Interface substitutions in a minibinder against a bacterial Aha1-like protein

The starting design is a 76-residue helical minibinder that lays its fourth helix across the target, a bacterial Activator of Hsp90 ATPase homologue 1/2-like C-terminal domain-containing protein. All structures and binding effects here are computed by a model, not measured.

Target sequence: MTTEKITILTAVNAKIEKVWQYYNQAQHIIHWNFATDEWCCPKVETDFIEGGKYLARMEAKDGSFGFDFEAVFDEIREPEWVAYTMGDGPRAEIEFREEGEKTVVKISFDPDQSHSREMQRDGWQAILNNFKKYAETH

Starting design: GMTPEEIIERFLRKVREEGLIAAMEDLREVLLENPEEALVSEVAKRLMRILKKEFNARNLAYSLTKIKDDVRASQQ

The two are predicted to dock like this:
Amino acid sequence: MTTEKITILTAVNAKIEKVWQYYNQAQHIIHWNFATDEWCCPKVETDFIEGGKYLARMEAKDGSFGFDFEAVFDEIREPEWVAYTMGDGPRAEIEFREEGEKTVVKISFDPDQSHSREMQRDGWQAILNNFKKYAETH
Amino acid sequence: GMTPEEIIERFLRKVREEGLIAAMEDLREVLLENPEEALVSEVAKRLMRILKKEFNARNLAYSLTKIKDDVRASQQ
Repeated sequence: MTTEKITILTAVNAKIEKVWQYYNQAQHIIHWNFATDEWCCPKVETDFIEGGKYLARMEAKDGSFGFDFEAVFDEIREPEWVAYTMGDGPRAEIEFREEGEKTVVKISFDPDQSHSREMQRDGWQAILNNFKKYAETH
Repeated sequence: GMTPEEIIERFLRKVREEGLIAAMEDLREVLLENPEEALVSEVAKRLMRILKKEFNARNLAYSLTKIKDDVRASQQ
């Protein structure tokens, strides 16, 4: 059973305070939390405290299907670190590090053994790239 | 060509015999050979509904969407 996390990153042309708010606040998350243009994230509920719940509704734009992404926050150390455990146990860790006028966002997560590591990396990276685009244009 | 039912049964057999990764690779090849959009969309929709109880829905959604995109691109 693999235990090695998958790590992705992006550099966002914004200061850490904005990047932190836009990554963690529900009113922002609904605009970037999807991997492809065929999907959207119409609703997010977040109790942004350690032990709080995070729920994002994911829906195909054509109305054919939807599901809930769920997690519980393990650690919150504003403005540099968030960790959460997803529904059935995998953990994700998000690090924010300001470097000059940019913020590097690095995400490390436990892979699902049933799915390709490359597919999972690509999917998570696509979402992170959407986040970068959102944060840099709003 | 193959019906949605035939493709789905083949896929589910492959999952049982070889696991989800191999089954997804096979599904991609089958749908490239059977690229009608209505068929591809129906298969993806039904597999999502069947598999979400057993596999991670976010990863399924991404994988099936990418297969649909690949098939659509091959028809350009």

On binder helix 4, A57, R58 and A61 meet an aromatic patch formed by target W39, F67, F69 and W124. Binder N59 and Y62 lie along the target helix around M119, while binder T65 hydrogen-bonds to target W39, and binder K68 and R72 form salt bridges with target E38. From helix 2, binder L20 and I21 cover the target loop around H115. From helix 3, binder M48 rests on target F65 and F67. Each trial is compared with the parent, meaning the best design so far, and all substitutions are in the binder.

Trial 1 combines R49M and S63H, and computed binding drops sharply. In the parent, R49 has no steady target contact and S63 just grazes target H115 and M119. The variant cannot be placed reliably on the target. Histidine may crowd the space that serine occupies, but the two effects cannot be separated.

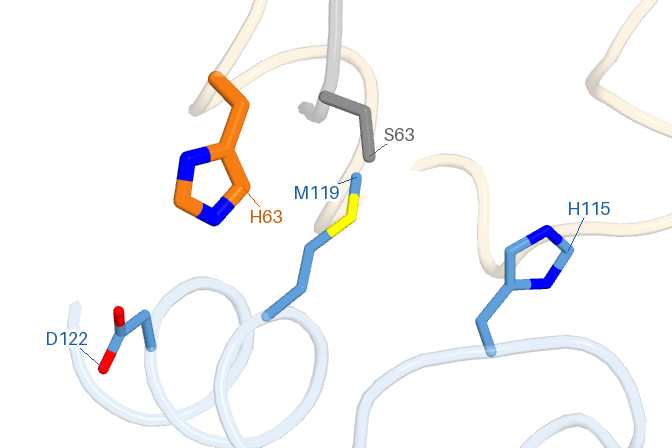
S63H beside target H115, M119 and D122, with the old side chain gray, the new one orange and the target's residues blue. The close-ups each come from a single predicted structure, whose polar contacts are dashed; a bond that most other predictions lack is treated as absent in the text.

Trial 2, M48R with F55Y, is expected to be a much weaker binder. M48 normally lies against target F65 and F67, and the binder's loop residue F55 against target S114. No dependable binding mode emerges. Putting a charge into a hydrophobic contact is a plausible cause, although neither substitution is tested alone.

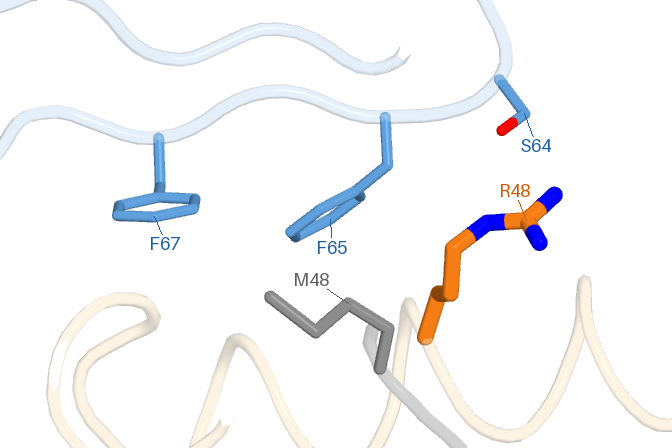
M48R, laid onto the parent's pose, with target S64, F65 and F67.

In trial 3, L20S and A57W together are predicted to be strongly deleterious. Serine removes most of the side chain that covers target H115, while tryptophan puts a large ring where a methyl group meets target F67. Either a gap or a clash could be responsible, and the modelled complex is too uncertain to tell.

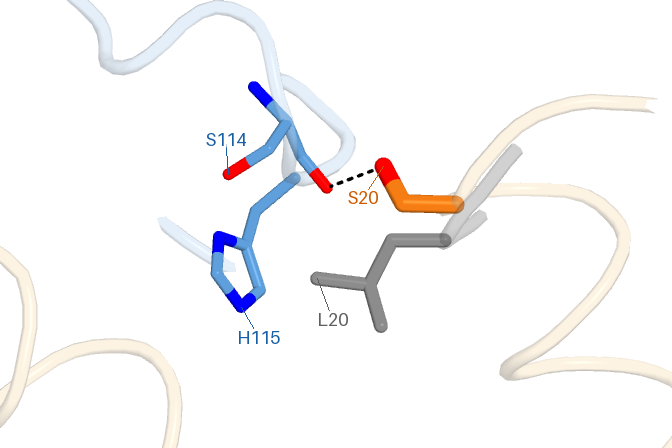
L20S with target S114 and H115.

Trial 4 makes L20A alone and comes out far behind in the prediction. Alanine touches target S114 instead of H115, and binder N59 loses its packing against target M119. Leucine's reach seems to help seat the binder, with effects that extend to helix 4.

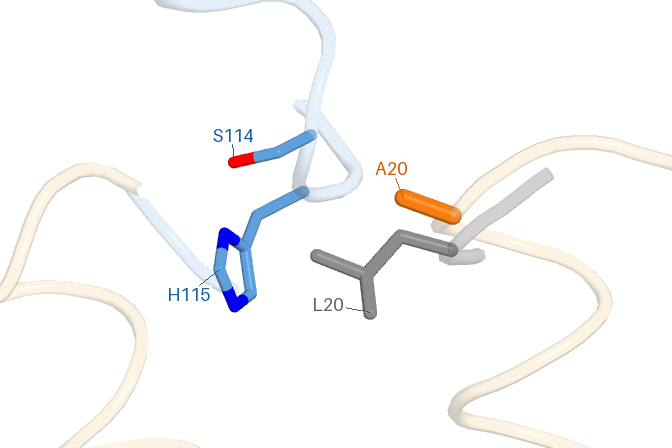
L20A next to target S114 and H115.

Trial 5, L60M, is predicted to be neutral, so the parent is kept. Leucine only brushes target H115, whereas the longer methionine packs against it. An added contact need not give a net gain, perhaps because holding a flexible side chain still has a cost.

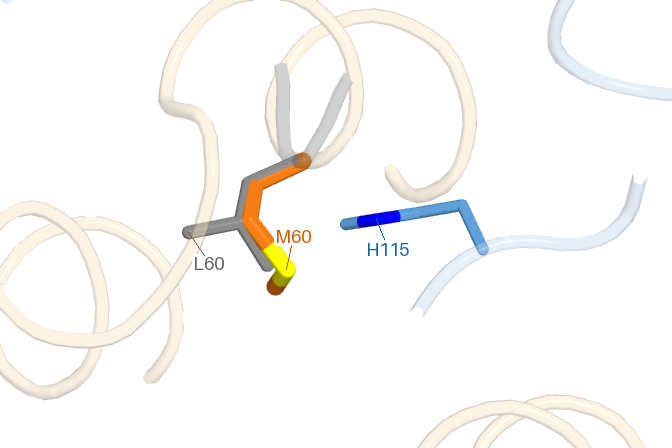
L60M beside target H115.

Trial 6 introduces R58H, which is expected to reduce affinity greatly. Arginine lies against target F67, F69 and W124. Histidine keeps F67 and picks up target I127, but loses F69 and W124. A long side chain ending in a flat, positively charged group suits aromatic rings, and histidine is probably too short to replace it.

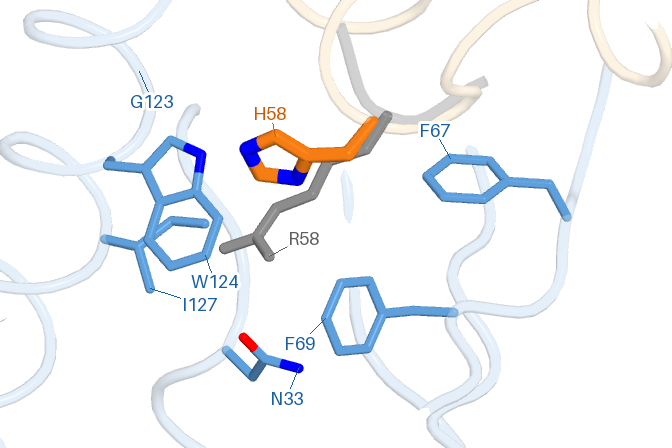
R58H among target F67, F69, W124 and I127.

With A61M and T65K in trial 7, computed binding goes down steeply. The parent's A61 fits against target W39 and F67, and its T65 touches target T36 and E38 while hydrogen-bonding to W39. The variant has no trustworthy placement. Both replacements are longer, so crowding around target W39 is a reasonable guess.

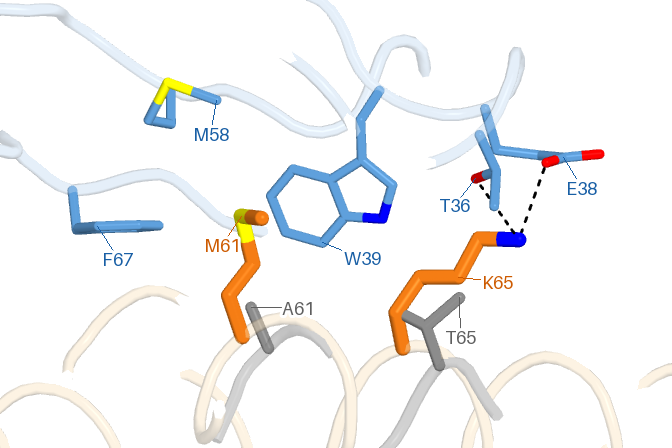
T65K and A61M with target T36, E38, W39 and F67.

Trial 8 pairs A61Y with Y62Q and is expected to be a far weaker binder. It adds a ring at the small position facing target W39 and F67, and removes the ring that spans from target A35 and T36 to the M119 helix. Either could spoil the fit, and the new contacts cannot be read with confidence.

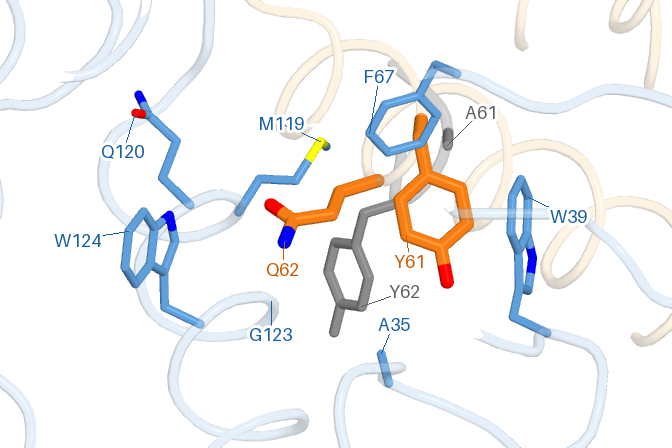
Y62Q and A61Y near target A35, W39, F67 and M119.

Trial 9, L20V, is predicted to be highly deleterious. The parent's leucine rests on target H115, but with valine the binder finds no convincing position. Valine is shorter and branches next to the backbone. Together with L20A, this suggests that hydrophobicity is not enough and that leucine's length and shape matter.

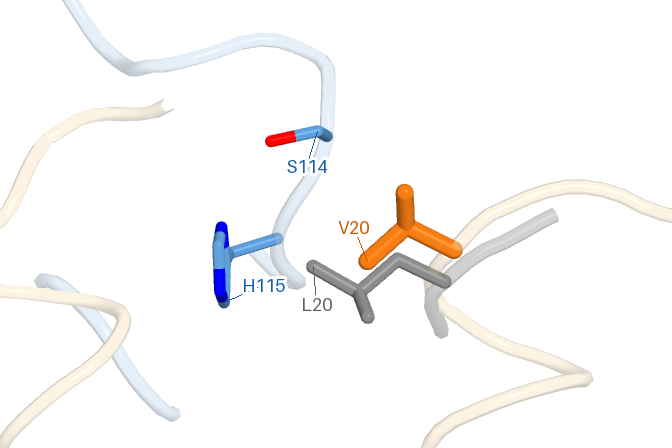
L20V beside target S114 and H115.

Trial 10 brings together L20H, Y62F and T65N, and falls far behind in the prediction. These alter the contacts with target H115, the M119 helix and W39 all at once, leaving the complex poorly defined. Earlier results make the loss of L20 a suspect, but they say little about the other two substitutions.

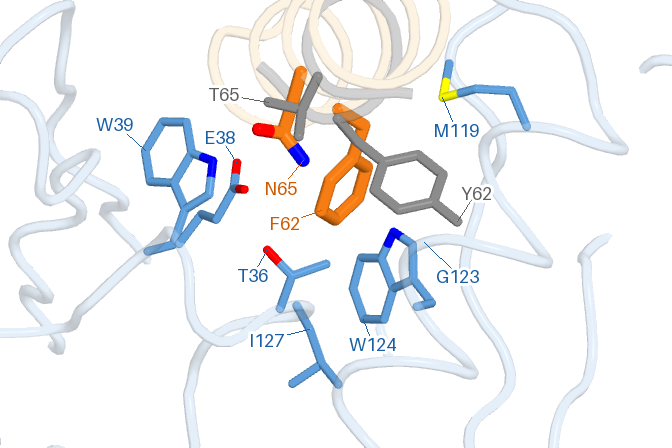
Y62F and T65N with target T36, E38, W39, M119 and W124.

In trial 11, Y62M lowers computed binding by a wide margin. Methionine still reaches target A35 and G123, but gives up tyrosine's contacts with target T36, M119 and D122. This surface appears to need a broad ring, which fits the open space left by a glycine such as target G123.

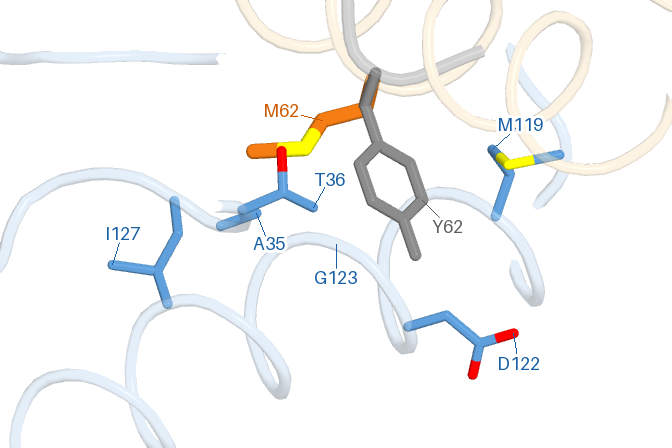
Y62M among target A35, T36, M119, D122 and G123.

Trial 12 combines F55Y and Y62F and is expected to enhance affinity, so both pass into the new parent. Y55 keeps target S114 and adds H115. F62 retains target A35, M119 and G123, trading the polar T36 and D122 for the hydrophobic W124 and I127. Binder N59 also gains a hydrogen bond to target D112. Without its hydroxyl, the ring at 62 may settle into greasier surroundings, though the credit belongs to the pair. The losses in trials 2 and 10 now look more likely to come from the accompanying substitutions.

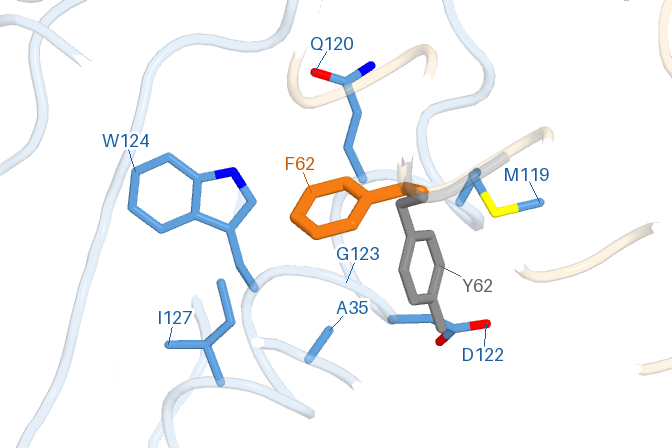
Y62F with target A35, M119, G123, W124 and I127.

Trial 13 adds L20V, L60Y and K68H, a set predicted to be severely deleterious. In this parent, L20 covers target H115, while L60 and K68 only skim target H115 and D62, respectively. The variant's position is unresolved. L20V was damaging alone in the starting design and may be enough to explain this.

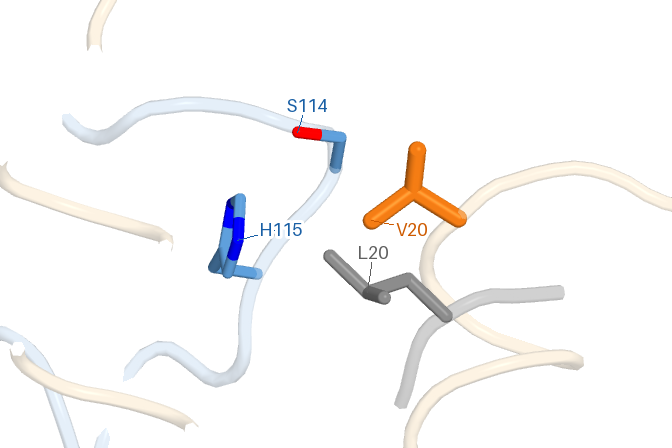
L20V near target S114 and H115.

Trial 14, M48K with T65W, is expected to weaken binding greatly. Lysine puts a charge where methionine meets target F65, and tryptophan replaces the small threonine that hydrogen-bonds to target W39. No reliable arrangement is found. This echoes trials 2 and 7, though neither position has been changed alone.

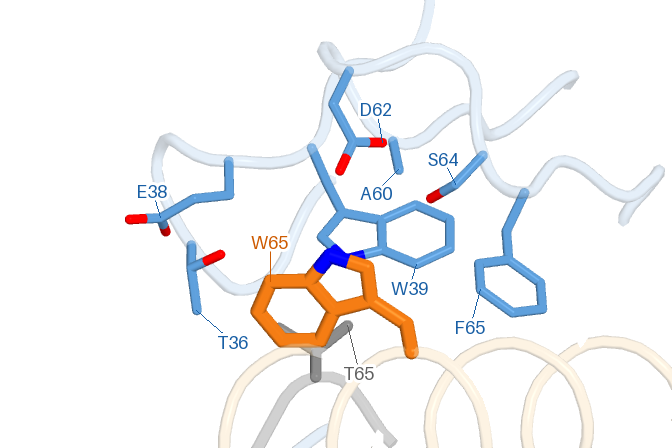
T65W with target T36, E38, W39 and D62.

F62I and S63N, in trial 15, send computed binding far down. The parent's F62 spreads over target A35, M119, G123, W124 and I127, while its S63 lightly touches target H115 and M119. The new contacts are uncertain. Loss of the ring would fit the Y62M result, but asparagine at 63 may contribute.

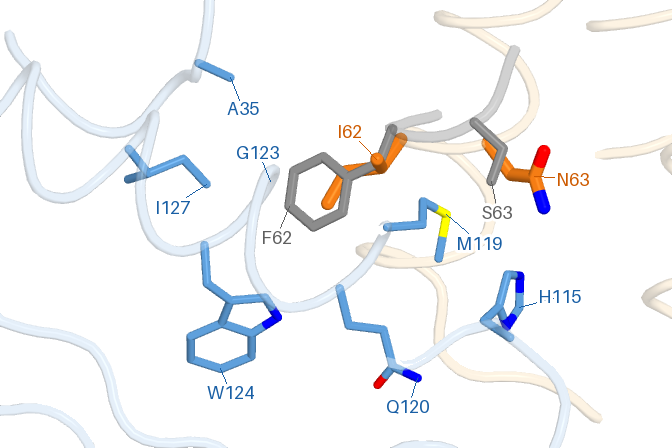
F62I and S63N among target A35, H115, M119, G123 and W124.

Trial 16 makes K53E, N59L and K66F, comes out ahead in the prediction and becomes the parent. L59 exchanges the hydrogen bond to target D112 for packing against it, and keeps target H115 and Q120. Where K66 met only target M119, F66 also covers D122 and G123. Position 53 makes no steady contact before or after. Elsewhere, binder T65 regains target T36 and binder K68 regains its salt bridge to target E38, while binder F62 loses target W124. Broader nonpolar coverage of the target helix probably helps, but no single substitution can be credited.

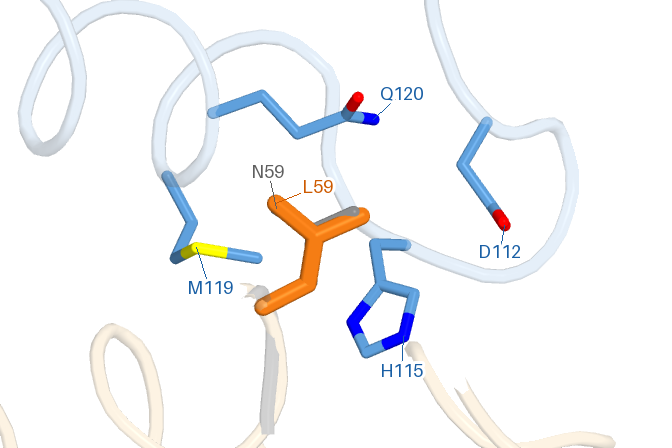
N59L with target D112, H115, M119 and Q120.

Trial 17, K52S, is predicted to be beneficial and is carried forward. Both lysine and serine lie against target F65, so that contact does not explain the gain. The visible difference is further along binder helix 3, where K45 forms a salt bridge with target D62. A smaller, uncharged residue may let this helix sit more favorably against the target loop.

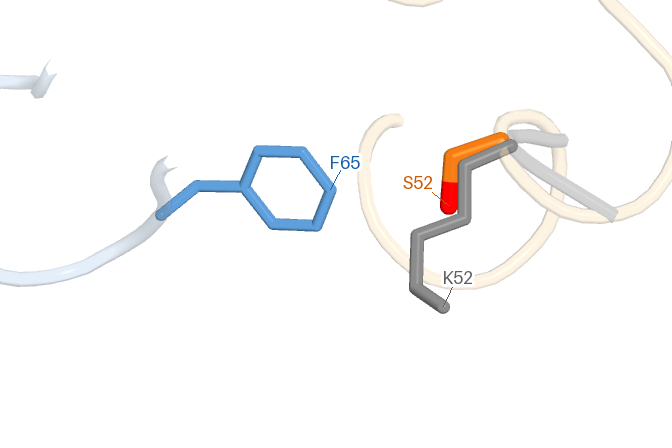
K52S beside target F65.

In trial 18, R72M leaves computed binding about level and is not kept. Arginine's salt bridge to target E38 disappears, and methionine makes no lasting contact in its place. That bridge seems to be worth little, possibly because binder K68 already pairs with the same glutamate.

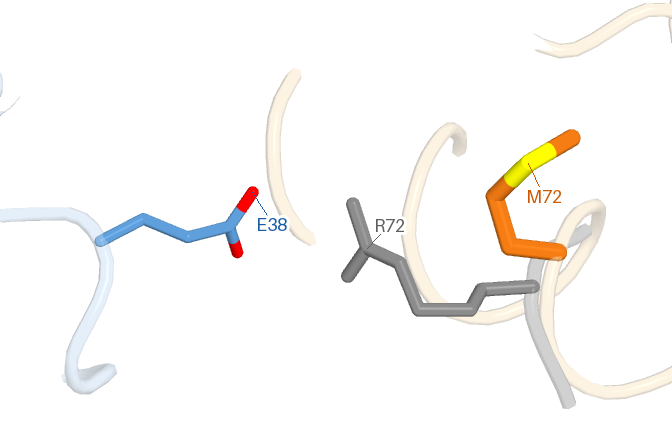
R72M near target E38.

The best design overall comes from trial 17. It carries K52S, K53E, F55Y, N59L, Y62F and K66F, has a confidently modelled interface, and is expected to be a much stronger binder than the starting design.

Final design: GMTPEEIIERFLRKVREEGLIAAMEDLREVLLENPEEALVSEVAKRLMRILSEEYNARLLAFSLTFIKDDVRASQQ

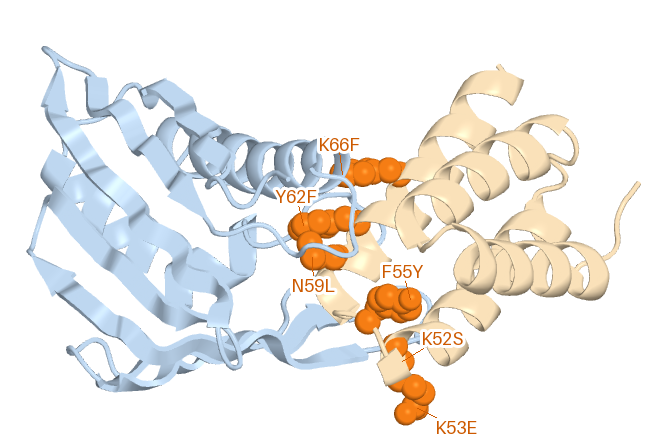
The whole final complex, with the target pale blue, the binder pale orange and side chains that differ from the start as orange spheres.

For this target, the predictions favor a binder whose helix 4 carries most of the interface, supported by helices 2 and 3. The clearest evidence, from single substitutions, supports leucine at binder position 20 against target H115, arginine at 58 against target F67, F69 and W124, and an aromatic ring at 62 over target G123. Serine is also preferred to lysine at binder 52, beside target F65. With evidence only from combinations, the predictions favor binder F62 together with Y55, and the hydrophobic L59 and F66 along the target's M119 helix, introduced together with E53.

The predictions also favor keeping binder A57 and A61 small against the aromatic patch, S63 small beside target M119, M48 nonpolar against target F65, and T65 able to hydrogen-bond to target W39, although each was changed only alongside other substitutions. The things to avoid are shortening binder L20 or R58, removing the ring at 62 and, more tentatively, adding bulk or charge at those close-fitting positions. Binder positions 60 and 72 look more forgiving, since each accepts methionine with little change in computed binding.